# Fitting a minibinder to the helical face of SirA

A phenylalanine, flanked by leucine, isoleucine and tyrosine side chains, lay at the heart of this site on Halobacillus SirA, the sporulation inhibitor of replication protein. All structures and binding outcomes here were computed, and none was checked at the bench.

Target sequence: MQFAVYAVKRDVTEKYYYKVDLLKRFFEECHNFSSSPIYMNQLDYITTHFSFYDWLKKIHGNHTDLKERLFDCEINYDILDGKNCCCLFQCDSLWQAERVLFQPLRMCDQTFFIIEESGEHYGWISPLISQRLLS

Starting minibinder: GKEEYLKEIEELKKEQEDFAKKLEAGIDFNPKEMKAVEKVMNDAMDLLAELLYTKDPELRKKNAELVLARVNLREFAREHRKRKAERGQ

A model of the two together, with the target as the first chain:
């Protein structure tokens, strides 16, 4: 299984929280038109920089297979100023993705959007800190 | 100027949203109406290309909203064409 993970800006998350299918289609079109400056510029507006490898390494420590599962994506350097706003993650199951990727991502103050390669699994990953404050 | 761009972005966004609502509701569009859908989507892309390198924060925000409206309309237009093809129209 492969997941694409996007770090989404807070104001975009708040505005489009209930429009999950729209964001899925948007990110899919960005993939299909990755050479388009228009799509890449809007992807830059929608997303924020997040160092996925550094964060996951911090949470998991020196886990030796982490590099083999993560593929950072760079999106049009000329427009995005070297911004890394997408991560590709390869795993064997949803349970592995939950343990290695999703749970660690919930531990930081950043909202993510995920899309599984087949299109069957997609949606938000929200911070646990926000959930604790609501209780 | 900036104000003229903001007005044009909002008009195109609203027109695309109105088309998307009708197509989502299952309203059957004839070929002339589908050409109007294609025209509004192309006009949106032309405006986005014209404003591609703007540094103005308000225009950047409105451009993002316009792109999302276009993505939404394009999907419902695709679904509508698919249904017509299945019926032999």
């Amino acid at each position: 299984m492969q997941f694409a993970v996007y770090a989404v800006k807070r104001d975009v998350t708040e505005k489009y929280y209930y429009k999950v299918d729209l964001l899925k289609r948007f990110f899919e079109e960005c993939h299909n038109f990755s050479s388009s400056p228009i799509y890449m510029n809007q992807l830059d507006y929608i997303t924020t920089h997040f160092s996925f490898y550094d964060w996951l390494k911090k949470i998991h420590g020196n886990h030796t297979d982490l590099k083999e599962r993560l593929f950072d994506c760079e999106i049009n350097y000329d427009i995005l100023d070297g911004k890394n706003c997408c991560c590709l993650f390869q795993c064997d199951s949803l349970w592995q993705a939950e343990r290695v990727l999703f749970q660690p991502l919930r531990m930081c103050d950043q909202t993510f959007f995920i899309i599984e390669e087949s299109g069957e699994h997609y949606g938000w990953i929200s911070p646990l800190i926000s959930q604790r404050l609501l209780s | 100027g900036k104000e003229e761009y903001l007005k044009e972005i909002e008009e195109l966004k609203k027109e695309q949203e109105d088309f998307a609502k009708k197509l989502e509701a299952g309203i059957d569009f004839n070929p002339k109406e589908m050409k109007a859908v294609e025209k509004v989507m192309n006009d949106a892309m032309d405006l986005l290309a014209e404003l591609l390198y703007t540094k103005d924060p308000e225009l950047r925000k409105k451009n993002a909203e316009l792109v999302l409206a276009r993505v939404n309309l394009r999907e419902f237009a695709r679904e509508h064409r698919k249904r017509k093809a299945e019926r032999g129209q």

The 89-residue binder laid its third helix across that phenylalanine, SirA's Phe26, while helix 2 and the following loop covered SirA's Ile38. Each mutant was built on the best design so far, the current lead, and compared with it.

## The Arg25 edge and the Tyr45 side of SirA

The first mutant combined Glu75Tyr and Arg78Glu in helix 3. Glu75 had rested against SirA's Arg25, while Arg78 had no lasting partner. In this binder, the pair greatly boosted predicted binding, and it became the current lead. Tyr75 still lay against the target arginine, and Glu78 made no regular contact. An aromatic ring may suit arginine's flat guanidinium group, and less positive charge nearby may also have helped, but neither replacement was tested alone.

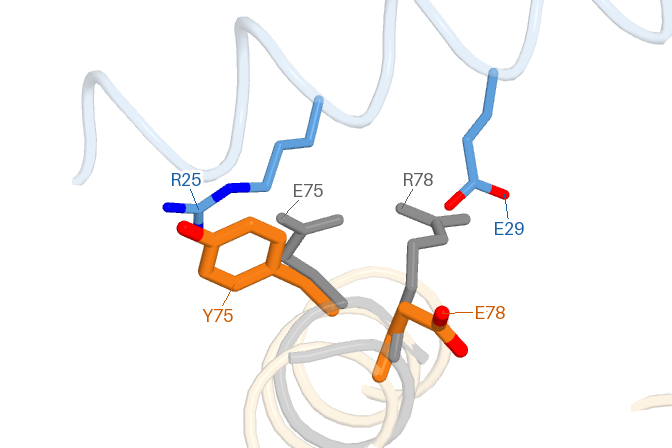
Glu75Tyr and Arg78Glu near SirA's Arg25 and Glu29, with old side chains gray, new ones orange and target residues blue. Each close-up shows one of several predicted models, with close polar atoms joined by dashes; only those that persist from model to model count as bonds in the text.

Arg60Trp and Lys61Leu changed two helix 3 residues that leaned on SirA's Tyr45, with Arg60 also forming a salt bridge to SirA's Asp44. The binder with both was predicted to underperform the current lead badly. It could not be placed reliably on the target, so the loss of that charge pair was only a possible cause.

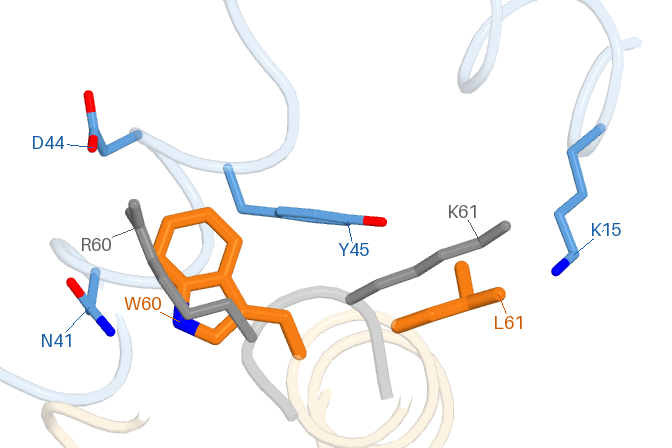
Arg60Trp and Lys61Leu with SirA's Lys15, Asn41, Asp44 and Tyr45.

Arg60Tyr changed the same arginine, alongside Leu52Ser. From the loop, Leu52 had covered SirA's Pro37, Ile38 and Asn41, with a backbone hydrogen bond to the asparagine. What this mutant did to modeled binding was reduce it sharply. Ser52 only grazed SirA's Asn41, and Tyr60 met SirA's Tyr45 without a salt bridge. Losing both a nonpolar patch and a charge pair probably accounted for the drop.

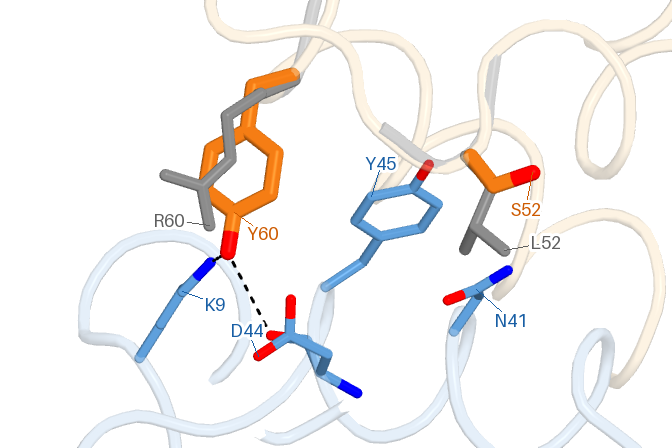
Arg60Tyr and Leu52Ser with SirA's Lys9, Asn41, Asp44 and Tyr45, the old binder superimposed on the new pose.

## Helix 3 across the center and its rim

Asn72Met and Phe76Ala replaced an asparagine that sat against SirA's Leu22 and a ring that skimmed SirA's Arg25. Together they strongly reduced predicted binding. Met72 hardly reached the target leucine despite being more hydrophobic, and Ala76 had no consistent contact. Such small contact changes did not fully explain so large a loss.

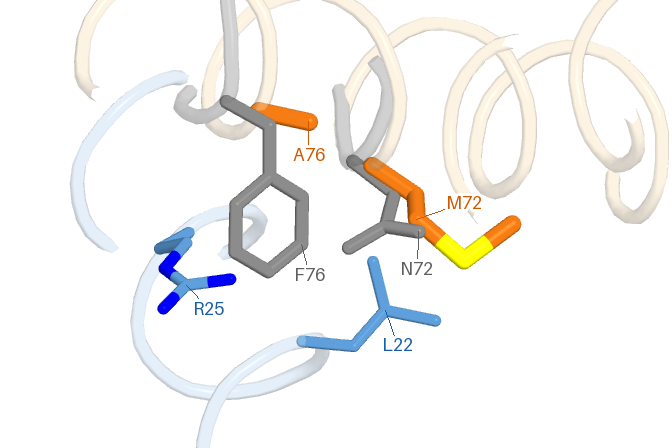
Asn72Met and Phe76Ala beside SirA's Leu22 and Arg25.

Leu52Ala shortened the loop leucine over SirA's Ile38, while Val71His changed a valine nestled among SirA's Leu22, Arg25, Phe26 and Glu29. This binder fell far behind the current lead in the predictions, with no dependable docking geometry. Alanine may have left the loop's patch uncovered, or the larger, polar histidine may have fitted poorly in the valine's place.

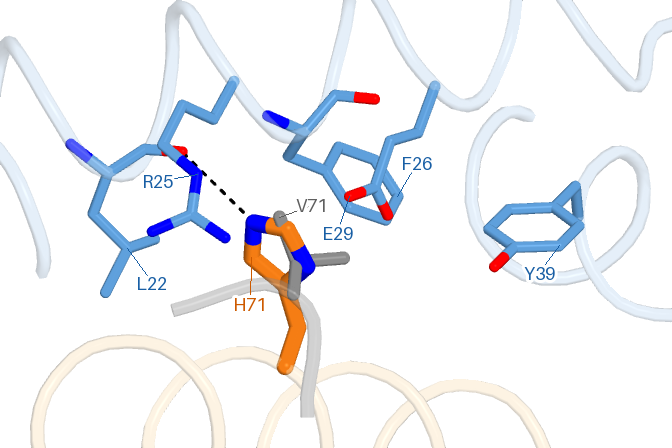
Val71His among SirA's Leu22, Arg25, Phe26, Glu29 and Tyr39.

Leu52Trp enlarged that same loop residue, and Asn63Asp put a charge on a helix 3 position that brushed SirA's Gln42. The computed effect on binding was a steep reduction, and the bound arrangement was uncertain. With both smaller and larger residues appearing in losing mutants, leucine looked well sized for position 52, though each had come with a second replacement.

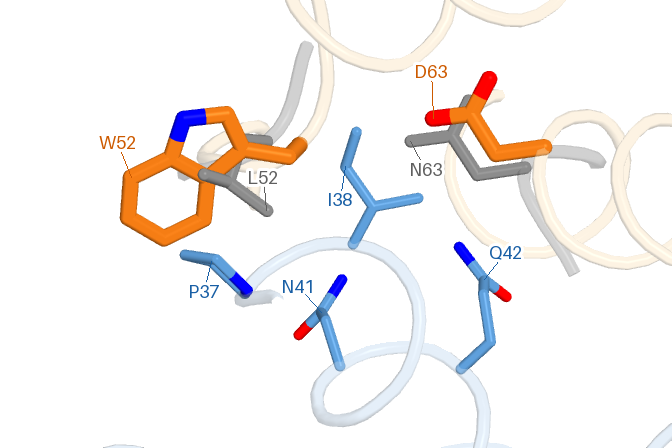
Leu52Trp and Asn63Asp with SirA's Pro37, Ile38, Asn41 and Gln42.

Arg60Ser and Arg74Val removed arginines from opposite ends of the helix 3 contact face. Arg60 had engaged SirA's Asp44 and Tyr45, while Arg74 formed a salt bridge to SirA's Glu29 and lay on its Phe33. In this binder, the pair cut predicted binding severely. No trustworthy complex emerged, plausibly because short, neutral side chains could supply neither the charge nor the reach of arginine.

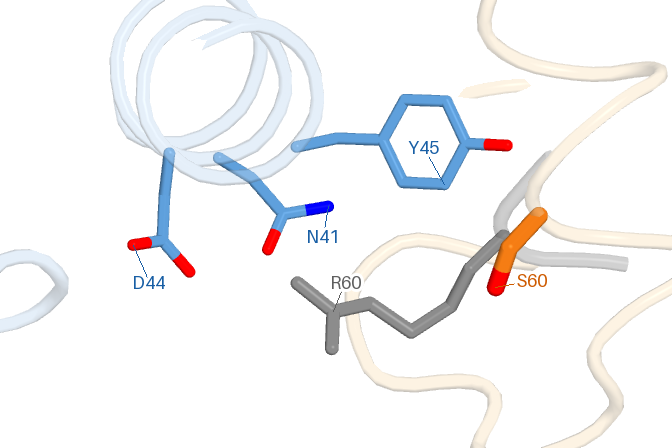
Arg60Ser near SirA's Asn41, Asp44 and Tyr45.

Lys61Ala, Arg70Tyr and Asn72Glu came together in helix 3. Lys61 had rested on SirA's Tyr45, Arg70 had grazed its Tyr39, and Asn72 had touched its Leu22. The binder with all three was predicted to outbind the current lead and took its place. The new side chains made only glancing contacts with the same partners, Glu72 also brushing SirA's Lys19. Meanwhile, binder Val71 gained SirA's Tyr39 and binder Val67 lost SirA's Phe26. A more negative helix may have suited the target's nearby Lys19 and Arg25, but no single replacement could be credited.

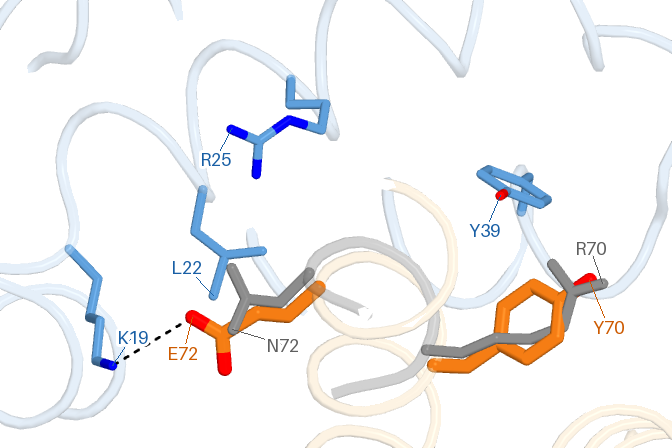
Asn72Glu and Arg70Tyr with SirA's Lys19, Leu22, Arg25 and Tyr39.

On that new lead, Ala49Leu enlarged a helix 2 residue that just reached SirA's Ile38, and Tyr75Ile replaced the ring on SirA's Arg25. What this mutant did to expected binding was reduce it heavily. Leu49 now pressed against the target isoleucine, as did binder Val67, and binder Glu72 settled on SirA's Leu22. Ile75 still met the target arginine, though binder Val71 no longer did. The extra packing perhaps came with a shifted helix, or failed to make up for the ring.

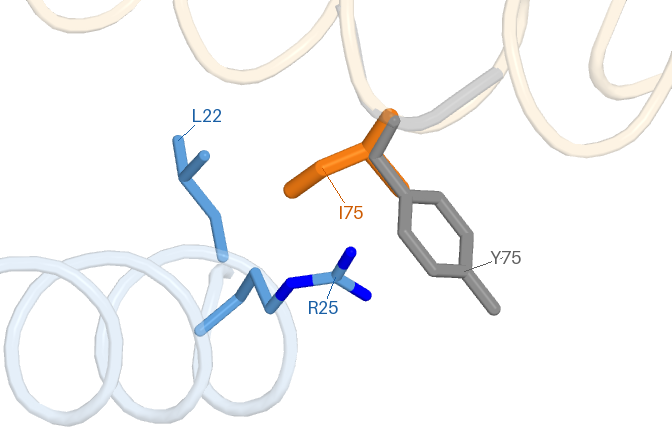
Tyr75Ile beside SirA's Leu22 and Arg25.

Glu65Val replaced the helix 3 glutamate that formed a salt bridge with SirA's Lys15, and Tyr70Arg restored arginine at the light contact with SirA's Tyr39. The two greatly reduced modeled binding. Val65 merely skimmed SirA's Tyr16, Arg70 stayed peripheral, and binder Val71 lost SirA's Tyr39. The missing salt bridge was a likely contributor, and both replacements made the binder more positive beside basic target residues.

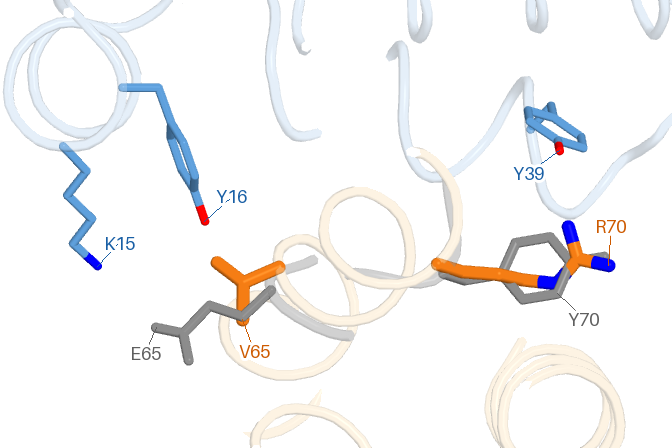
Glu65Val and Tyr70Arg with SirA's Lys15, Tyr16 and Tyr39.

Val67Thr, Arg74His and Tyr75Asp changed the helix 3 residues facing, respectively, SirA's Gln42, its Glu29 and Phe33, and its Arg25. This binder was predicted to trail the current lead by a wide margin. Thr67 kept its partner, Asp75 formed a salt bridge with the target arginine, and binder Leu68 gained SirA's Leu22, but His74 had no stable contact. The new charge pair apparently could not offset what the three old side chains had provided.

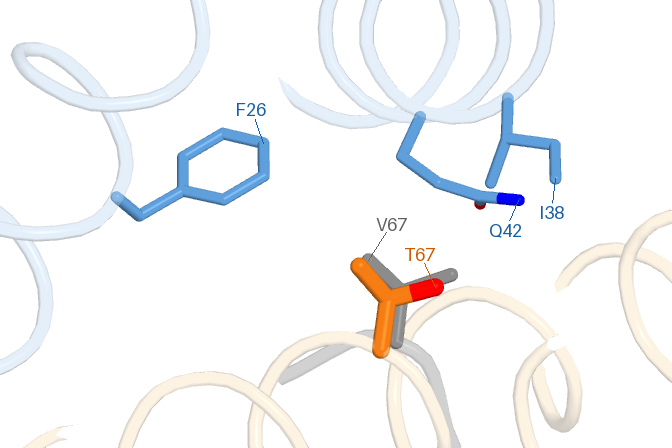
Val67Thr near SirA's Phe26, Ile38 and Gln42.

Val71Ile added a carbon to the valine now touching SirA's Leu22, Arg25, Phe26 and Tyr39, while Arg74Asn shortened the partner of SirA's Glu29 and Phe33. The predicted effect, relative to the current lead, was weaker binding. Ile71 kept the valine's neighbors and binder Leu68 again gained SirA's Leu22, whereas Asn74 held on to nothing. That made the lost arginine the likelier cause.

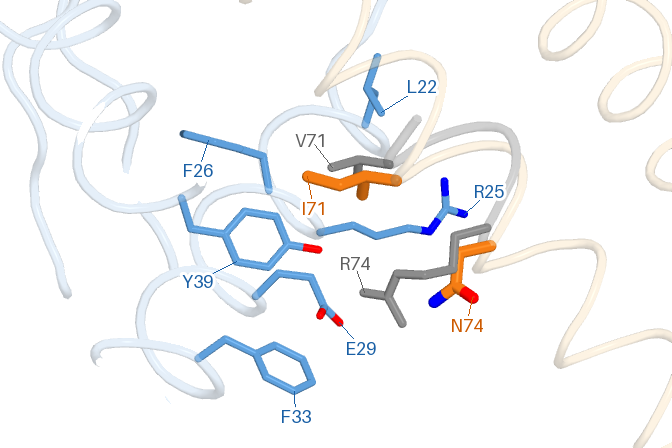
Val71Ile and Arg74Asn with SirA's Leu22, Arg25, Phe26, Glu29, Phe33 and Tyr39.

## Around SirA's Gln42

Ala64Ile was paired with Tyr75Leu. In helix 3, Ala64 had touched SirA's Tyr45 and made a backbone hydrogen bond with its Gln42, while Tyr75 lay on its Arg25. In this binder, the replacements reduced computed binding. Ile64 contacted SirA's Tyr45 and Ile46 without the hydrogen bond, and binder Leu68 and Val71 lost SirA's Ile46 and Tyr39, respectively. Leu75 scarcely met the target arginine, which paired with binder Glu78 but also approached the like-charged binder Arg74. Either the branched isoleucine or the missing ring could have unsettled the helix's fit.

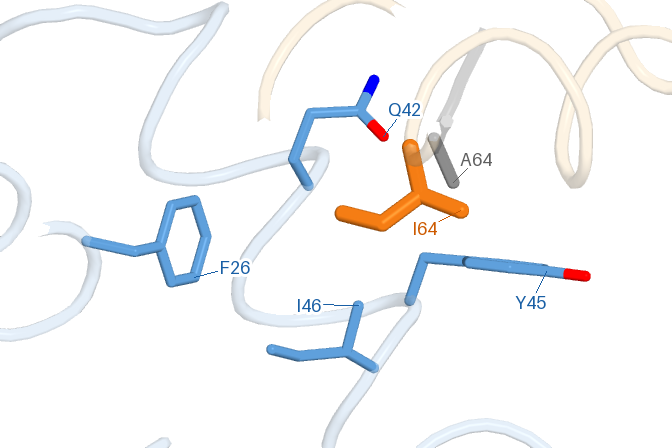
Ala64Ile among SirA's Phe26, Gln42, Tyr45 and Ile46.

Val67Ser and Tyr75Asn put small polar groups where the binder had leaned on SirA's Gln42 and Arg25. The binder with both greatly underperformed the current lead in predicted binding. Its position on the target was unresolved, so reduced packing surface was a plausible but unconfirmed explanation.

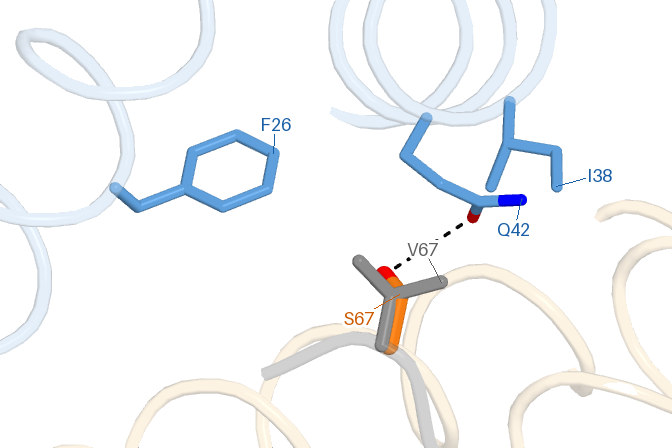
Val67Ser near SirA's Phe26, Ile38 and Gln42.

Ala64Phe revisited the alanine beside SirA's Gln42 and Tyr45, together with Arg87Gly at the end of helix 3, which had no regular target contact. What this mutant did to predicted binding was improve it, and both replacements were carried forward. Phe64 kept the backbone hydrogen bond and nestled among SirA's Tyr16, Phe26, Gln42, Tyr45 and Ile46. Binder Val67 gained SirA's Phe26 and Tyr39, while binder Leu68 and Val71 lost SirA's Ile46 and Leu22, respectively, and binder Arg60 lost a hydrogen bond to the backbone of SirA's Asn41. The ring probably filled an aromatic pocket that alanine and isoleucine could not, although a contribution from Gly87, still without a target partner, was not excluded.

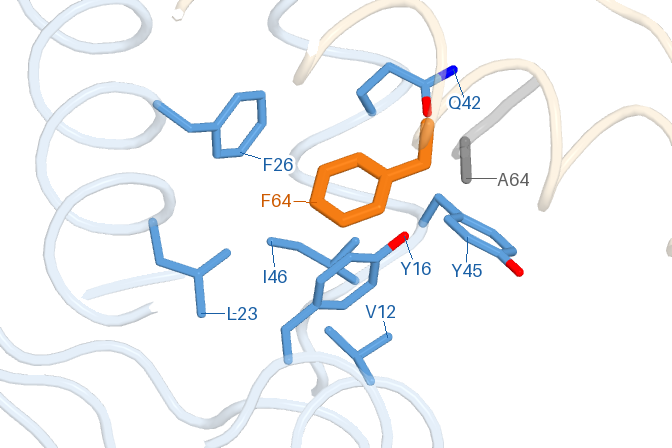
Ala64Phe among SirA's Val12, Tyr16, Leu23, Phe26, Gln42, Tyr45 and Ile46.

## Helix 2 and the middle of helix 3

Lys32Glu and Lys35Glu reversed two charges on binder helix 2, neither in sustained contact with SirA. In this binder, they left predicted binding about the same and were not kept. The glutamates found no partners either, suggesting that charge mattered little this far from the target.

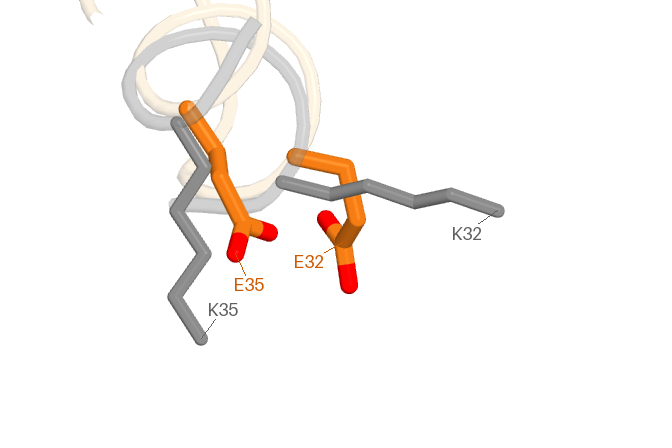
Lys32Glu and Lys35Glu, with no target residue near enough to be drawn.

Leu68Val, Val71Arg and Phe76Tyr all lay in helix 3. Leu68 had covered SirA's Tyr16, Leu22 and Phe26, Val71 had met its Arg25, Phe26, Glu29 and Tyr39, and Phe76 had brushed its Arg25. This binder was predicted to fall far short of the current lead, and no convincing bound structure resulted. Shrinking one central side chain while putting a long, positive one beside the target arginine may have disrupted the core.

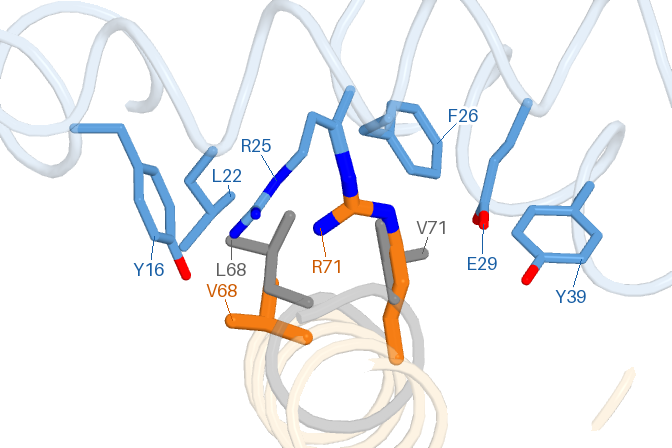
Val71Arg and Leu68Val with SirA's Tyr16, Leu22, Arg25, Phe26, Glu29 and Tyr39.

## The whole interface

The best design carried Lys61Ala, Ala64Phe, Arg70Tyr, Asn72Glu, Glu75Tyr, Arg78Glu and Arg87Gly. Its predicted binding was far better than the starting design's, and its interface was modeled with confidence.

Final sequence: GKEEYLKEIEELKKEQEDFAKKLEAGIDFNPKEMKAVEKVMNDAMDLLAELLYTKDPELRAKNFELVLAYVELRYFAEEHRKRKAEGGQ

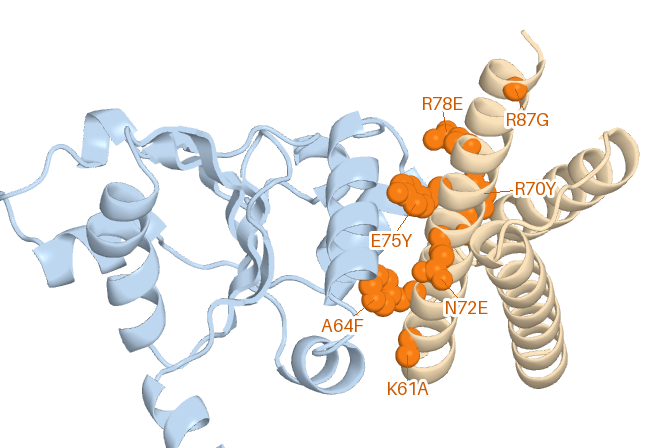
The final complex, with SirA pale blue, the binder pale orange and side chains that differ from the start as orange spheres.

The predictions favored a nonpolar stripe along binder helix 3 over SirA's Phe26: an aromatic ring at 64, leucine at 68 and compact valines at 67 and 71. A second patch, binder Met45, Leu48 and Leu52, covered SirA's Ile38. At the rim, the preferred design matched charges, with binder Glu65, Glu72 and Arg74 pairing with SirA's Lys15, Arg25 and Glu29, respectively. It also kept binder Tyr75 against SirA's Arg25 and binder Arg60 against SirA's Tyr45, although the salt bridge to SirA's Asp44 was absent from the final model.

Because replacements always came in groups, advice for any single position remained an inference. The predictions argued against polar or charged residues in the central stripe, resizing Leu52, giving up the arginines at 60 and 74 or the acid at 65, and trading the ring at 75 for an aliphatic or small polar side chain. They favored filling the aromatic pocket while keeping the surrounding packing and rim charges in place.